Tracing mutations in a minibinder designed against a putative quinol monooxygenase

The target, a putative quinol monooxygenase from Enterobacterales: MAEINTVTENNETRAPLTVVATITAGEGQAEAVEAALRTAVAEVTGEPGCEGYTLHADTENPQVFMMFERGSSLQALVHHSEAAPFRRLVSALEGRATLSVATSRPLC

The starting binder, 94 residues long: MSRFEKIERKVKLLEEILESVLKAVKEGNREKAKEILKKYRDPIKNDAIFGLLAPVRYVFKALYKQADAEEVEEVVERALRVLREYLEEARAAQ

This is the structural model for those sequences.
Amino acid sequence: MAEINTVTENNETRAPLTVVATITAGEGQAEAVEAALRTAVAEVTGEPGCEGYTLHADTENPQVFMMFERGSSLQALVHHSEAAPFRRLVSALEGRATLSVATSRPLC
Amino acid sequence: MSRFEKIERKVKLLEEILESVLKAVKEGNREKAKEILKKYRDPIKNDAIFGLLAPVRYVFKALYKQADAEEVEEVVERALRVLREYLEEARAAQ
């Protein structure tokens, strides 16, 4: 019995999803932001439905990070957003960074 | 303003937005719900706390038809619960 099964019953909600978050640290915040993101990687990687959660640094701007998350379904994304590791990440980034988030479906 | 008070302001703004979205969905007006969510994003769209709304944003982006009102309601209600839980954790930490 799936808790979000009615939302997950169309093709777009059952398919794997990739989330790309660009995280831009405020002035003087890059070290704290990176530390928070590294903690999130360690905690999230074990979550059900997590197929990848990898942290990247922009090659030109040391304030900019990218998180590539691959989840098995919309349900996995919802579970992740409700879990304590993500809430802790949000709390750690508050006031220290801005986020730009894109959600995508793999085409290949 | 204290850290908690800043978080509280943002959470209460997001709750008001989601409660308005939920009302519109319950009235069968999914296009109004999408408009509300999109319109209120601008003041906080890049704020980390807005990330707590990712499932709601994806549901509205992915579900152009209004066939599944109950499903949309459930996702919005869960997001409201997440926001309230986040606020309580912040309150306990002050």

All structures and outcomes here were computed by a predictive model rather than measured, and real binding may differ.

The site combined a helical stretch of the target, including Leu74, Leu77, Val78, Phe86, Val90 and Leu93, with a strand carrying Thr98, Leu99 and Thr103. Charged Glu82, Arg87 and Glu94 accompanied this largely hydrophobic surface. The binder laid helix 3 across the nonpolar residues, while the preceding loop met the strand. Helix 4 formed salt bridges with target Glu82 and Arg87, and helix 1 reached target Glu94. Each variant was compared with the baseline, the best design up to that point.

The first variant changed binder Pro55 to Leu in helix 3, where the proline had rested against target Val78 and Ser81. The prediction made it a far looser partner for the target, and it was set aside. No reliable bound arrangement emerged. Proline is compact and constrains the backbone, so leucine may have crowded the site or altered the shape of the helix.

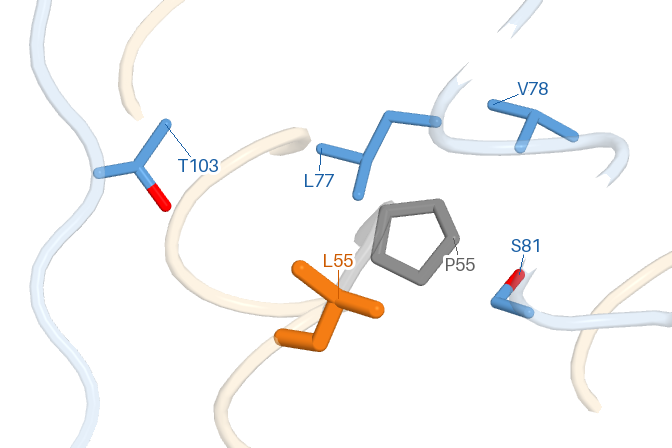
Binder Pro55 to Leu, overlaid on the earlier pose near target Leu77, Val78 and Ser81, with the old side chain gray, the new one orange and target residues blue. These views use one predicted model apiece and draw its polar contacts as dashes; a bond that most other predictions lack is treated as absent in the text.

Binder Leu52 to Val altered a helix 3 residue that had touched target Phe86 and Val90. The result was a large loss of predicted affinity, and leucine stayed. The model could not place this variant with confidence. Valine is also hydrophobic, but it is shorter and less suited to helices, so it perhaps failed to reach the same patch.

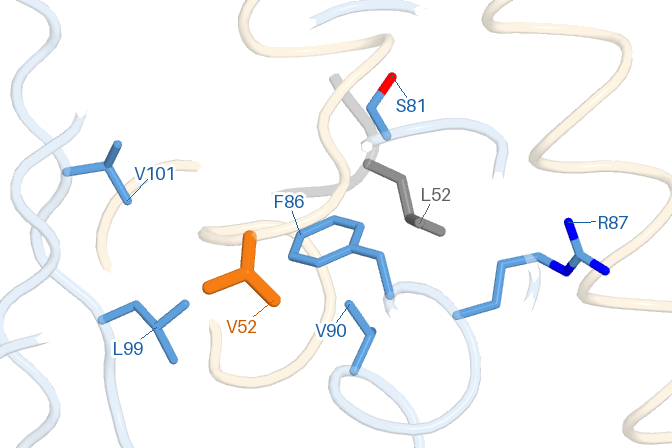
Binder Leu52 to Val, overlaid on the earlier pose near target Phe86, Arg87 and Val90.

Binder Val59 to Leu, also in helix 3, changed a residue with no consistent target contact. It was predicted to benefit binding and entered the baseline. Leu59 did not engage the target either, but binder Ile7 now met target Glu94, and binder Leu52 and Glu89 packed against target Arg87. Binder Asn46 lost its contact with target Thr98, as did binder Pro55 with target Ser81. The benefit was presumably indirect, perhaps through packing within the binder.

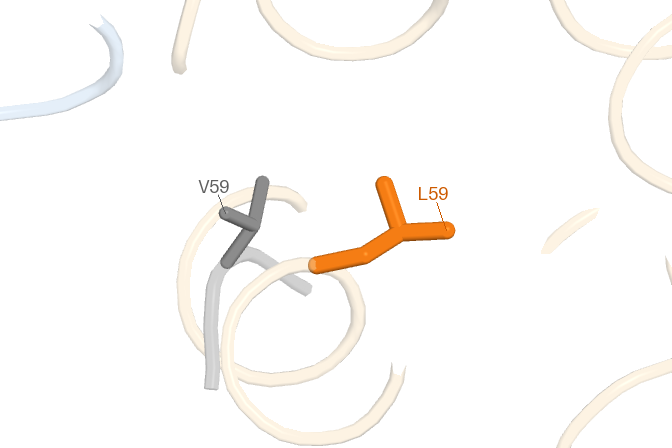
Binder Val59 to Leu, with the old binder overlaid on the new pose and no target residue near enough to draw.

The next variant combined binder Leu52 to Glu with Glu71 to Phe, Glu74 to Lys and Glu89 to Arg in helix 4. Leu52 had covered target Phe86, Arg87 and Val90. Glu71 had met target Val7, Glu74 had grazed target Ala2, and Glu89 had formed a salt bridge with target Arg87. This binder was expected to bind far less avidly than the baseline and was dropped. It had no dependable pose. A charge on the hydrophobic patch and repulsion from target Arg87 were both plausible causes, though neither was isolated.

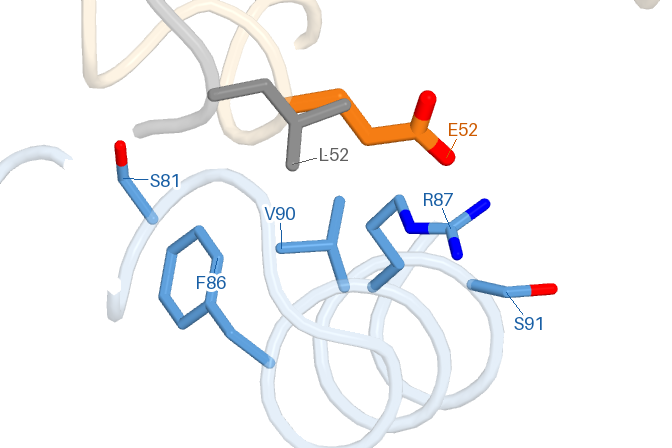
Binder Leu52 to Glu, shown with target Phe86, Arg87 and Val90.

Binder Lys45 to Trp and Ala67 to Ile, both in loops, came with Tyr86 to Arg and Glu89 to Tyr in helix 4. Lys45 had only brushed target Leu99, and Ala67 had no regular partner. Tyr86 had lain against target Arg87, Val90 and Ser91, and Glu89 had paired with that arginine. The modelled binder was a much weaker partner and was not kept. Its placement was uncertain, but removing an acid and adding a positive charge near target Arg87 may have hurt.

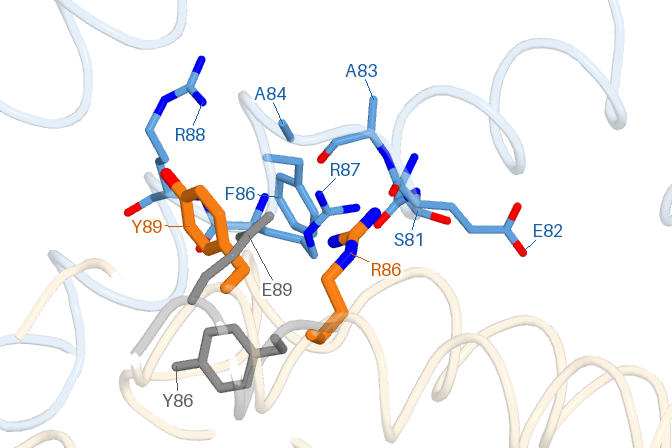
Binder Tyr86 to Arg and Glu89 to Tyr, overlaid on the earlier pose near target Glu82, Phe86 and Arg87.

Binder Asn46 to Thr changed the loop residue whose backbone had hydrogen-bonded to the backbone of target Leu99. Predicted affinity fell sharply, and the baseline stood. Thr46 kept the same hydrogen bond, so the contacts did not explain the loss.

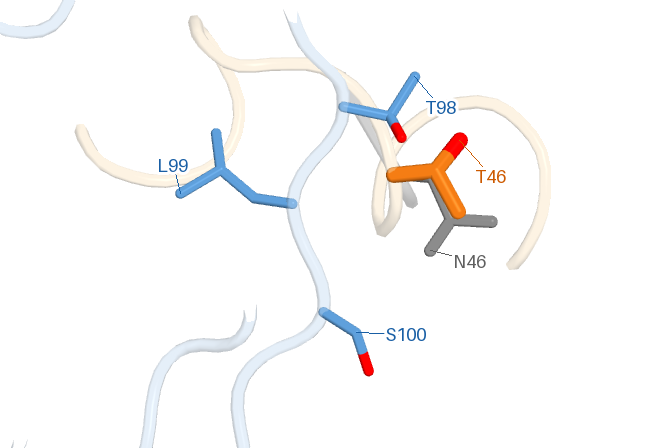
Binder Asn46 to Thr beside target Thr98, Leu99 and Ser100.

Binder Asn46 to Thr then appeared with Ala48 to Val, Phe50 to Trp and Ala62 to Val in helix 3. Asn46 had bonded to target Leu99, Ala48 had touched target Leu93 and Leu99, and the other two had no lasting contacts. The set was predicted to help binding, and all four mutations were carried forward. In a shifted pose, Thr46 kept the backbone bond and met target Thr98, Val48 lay against target Leu93, Glu94 and Thr98, and Val62 reached target Leu74. Trp50 stayed off the interface, while binder Leu52 lost target Phe86 and Arg87. The valines may have filled space left by the alanines, but no single mutation could be credited. A change that was unfavorable alone had been accommodated in a new context.

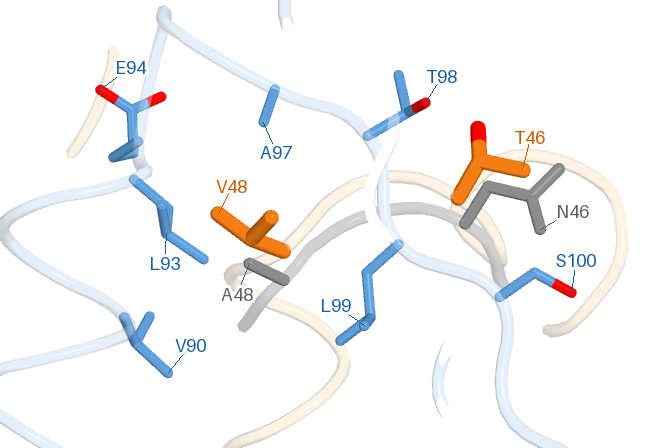
Binder Ala48 to Val and Asn46 to Thr, with target Leu93, Glu94, Thr98 and Leu99.

Another variant joined binder Lys45 to Arg, Leu52 to Met, Lys61 to Gln and Tyr86 to Arg. Lys45 had skimmed target Leu99, Leu52 had touched target Val90, Lys61 in helix 3 had hydrogen-bonded to target Thr103, and Tyr86 had met target Val90 and Ser91. It was expected to bind much less avidly and was discarded. The pose moved, and although Met52 reached target Phe86 and Val90, Gln61 lost the hydrogen bond and Arg86 retained only target Ser91. Arg45 remained marginal, and binder Tyr58 left target Leu77. Any of these losses could have contributed.

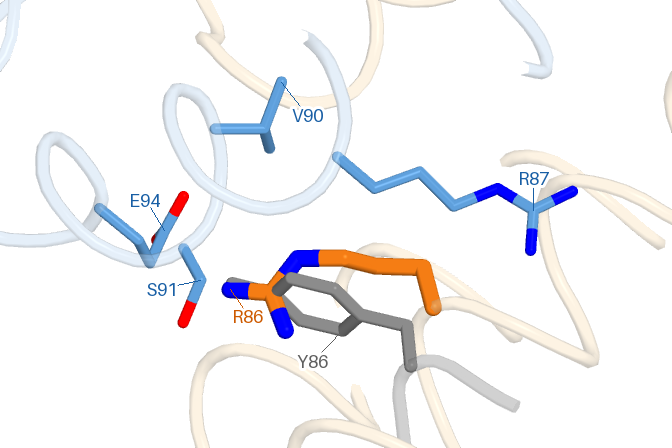
Binder Tyr86 to Arg among target Arg87, Val90, Ser91 and Glu94.

Binder Tyr58 to Leu replaced a helix 3 ring that had spanned target Leu74, Leu77 and Thr103. The predicted result was a looser partner, so tyrosine remained. Leu58 held only target Leu74. As the pose shifted, binder Leu52 regained target Phe86 and Arg87, but binder Val62 and Leu63 lost target Leu74 and Thr13, respectively. Leucine was probably too small to bridge the target's helix and strand.

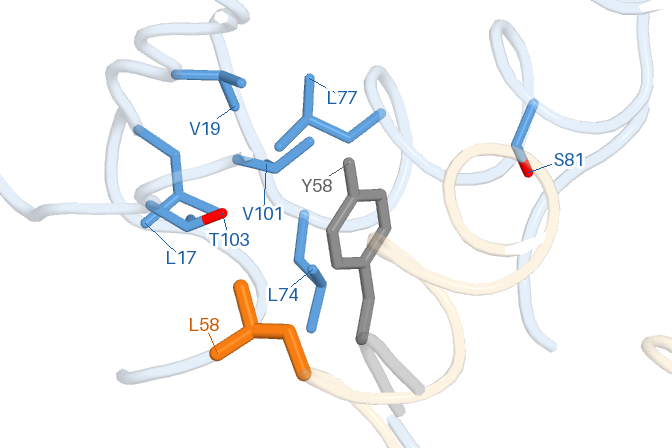
Binder Tyr58 to Leu, with target Leu17, Leu74, Leu77 and Thr103.

Binder Pro55 to Leu was tried on this newer baseline, where the proline had touched target Ser81 and Glu82. Computed affinity dropped steeply, and proline was retained. Again no trustworthy pose emerged, suggesting that the difficulty with leucine here was not peculiar to the starting design.

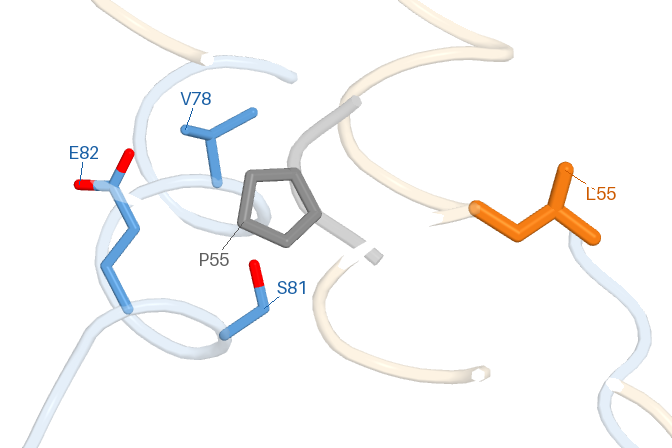
Binder Pro55 to Leu, overlaid on the earlier pose near target Val78, Ser81 and Glu82.

Binder Val82 to Tyr enlarged a helix 4 residue that had leaned on target Arg87. It was predicted to be strongly detrimental and was not adopted. Yet Tyr82 packed against target Glu82 and Arg87 and hydrogen-bonded to the backbone of target Ser81, while binder Arg3 and Tyr86 also gained hydrogen bonds. These contacts did not account for the result, although the bulky ring may have been awkward to accommodate.

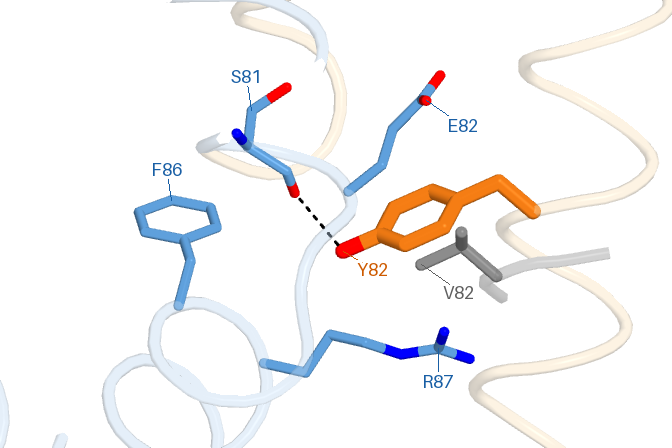
Binder Val82 to Tyr beside target Ser81, Glu82, Phe86 and Arg87.

Binder Arg3 to Thr, Ile49 to Pro, Glu71 to Tyr and Tyr86 to Phe came together. Arg3 in helix 1 had sat near the like charge of target Arg96, and Ile49 had grazed target Val90. Glu71 had met target Val7, and Tyr86 target Val90 and Ser91. The variant was expected to bind far less avidly, leaving the baseline unchanged. No convincing complex was predicted. Proline might have disturbed helix 3, or the Tyr86 hydroxyl might have mattered, but the effects could not be separated.

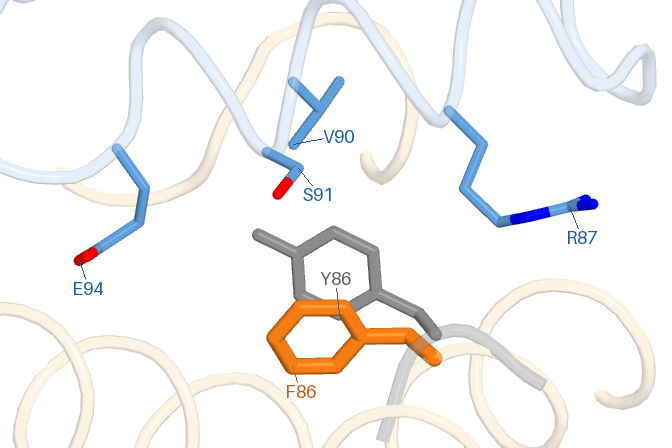
Binder Tyr86 to Phe, overlaid on the earlier pose near target Arg87, Val90 and Ser91.

The next combination was binder Val62 to Met, Leu63 to Tyr, Glu71 to Met and Tyr86 to Asn. Val62 and the loop residue Leu63 had shared target Leu74, with Leu63 also touching target Thr13. Glu71 had contacted target Val7, and Tyr86 target Val90 and Ser91. The model made this a far looser partner, and it was rejected. Met71 kept target Val7, but Met62 only brushed target Leu74, Tyr63 disengaged, and Asn86 scarcely reached target Arg87. Thinner hydrophobic packing at several positions was a likely cause.

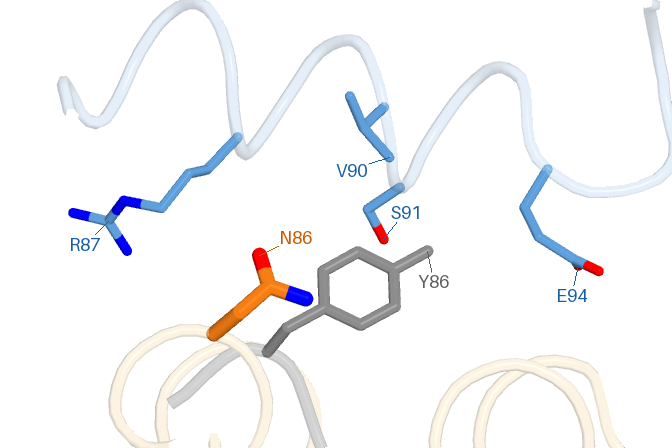
Binder Tyr86 to Asn, with target Arg87, Val90, Ser91 and Glu94.

Binder Thr46 to Ser removed a methyl group from the loop residue that had touched target Thr98 and bonded to target Leu99. A large loss of predicted affinity followed, and threonine stayed. The backbone bond survived, but the Thr98 contact vanished, the pose moved, and binder Val62 left target Leu74. The methyl group may have helped seat the loop in this background, although threonine had not made that contact when introduced alone.

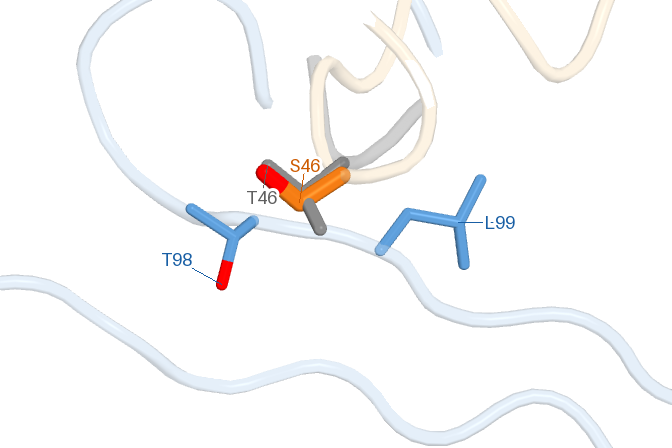
Binder Thr46 to Ser next to target Thr98 and Leu99.

Binder Val82 to Thr exchanged a methyl for a hydroxyl on the helix 4 residue that had touched target Arg87. It was predicted to be highly beneficial and joined the baseline. Thr82 lay against both target Glu82 and Arg87. In the adjusted pose, binder Arg3, Val48 and Leu52 gained packing with target Glu94, Val90 and Phe86, respectively, while some contacts lapsed, including binder Val62 with target Leu74. Threonine probably suited these charged neighbors by offering polarity without the bulk of tyrosine.

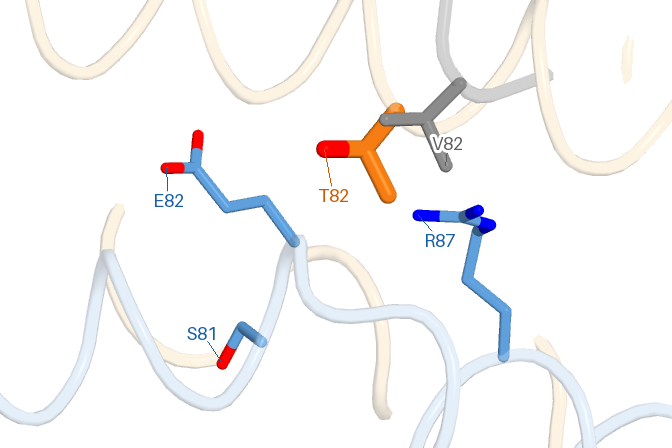
Binder Val82 to Thr beside target Ser81, Glu82 and Arg87.

Binder Tyr58 to Leu was repeated in this setting, where the ring had contacted target Leu17, Leu77 and Thr103. The variant was expected to bind much less avidly and was not retained. The binder shifted, with Leu58 touching target Leu77 and Val78 but neither strand residue, and binder Val48 and Pro55 losing target Val90 and Leu77, respectively. As before, leucine seemed to lack the necessary reach.

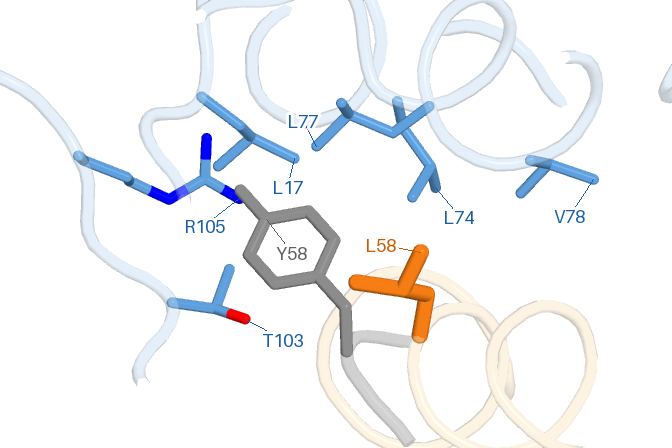
Binder Tyr58 to Leu among target Leu17, Leu77, Val78 and Thr103.

The best design overall therefore carried Asn46 to Thr, Ala48 to Val, Phe50 to Trp, Val59 to Leu, Ala62 to Val and Val82 to Thr. Its interface was modelled with confidence, and its predicted binding was far better than that of the starting binder.

Its sequence: MSRFEKIERKVKLLEEILESVLKAVKEGNREKAKEILKKYRDPIKTDVIWGLLAPVRYLFKVLYKQADAEEVEEVVERALRTLREYLEEARAAQ

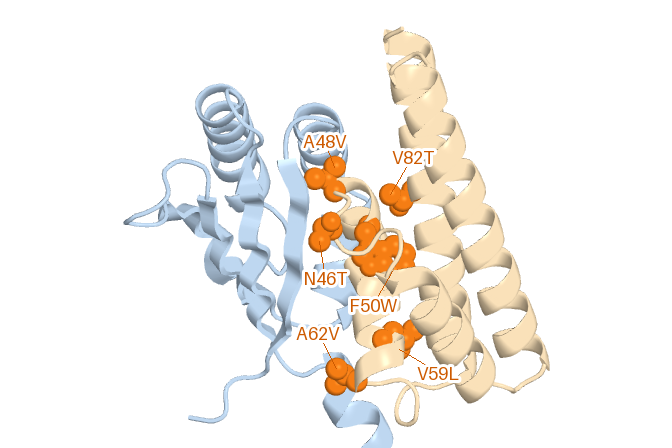
The whole final complex, with the target pale blue, the binder pale orange and side chains that differ from the start as orange spheres.

For this target, the predictions favored a closely fitted hydrophobic face on binder helix 3. Val48 and Leu52 covered the patch around target Val90, compact Pro55 sat against target Leu77, Val78 and Ser81, and aromatic Tyr58 reached from target Leu77 to Leu17 and Thr103. Leu59 appeared to help indirectly. In the binder loop, position 46 supplied a backbone bond to target Leu99, with threonine favored only alongside its accompanying mutations.

Around that core, the predictions favored small, polar threonine at binder position 82. The best design also kept binder Tyr86 against target Val90 and Ser91, and paired binder Lys10 with target Glu94 and binder Glu85 and Glu89 with target Arg87, though none of these was tested alone. The predictions argued against shortening binder Leu52 or Tyr58, trimming Thr46 to serine, or placing leucine at 55 or tyrosine at 82. More tentatively, they disfavored charge on the hydrophobic patch and positive side chains facing target Arg87.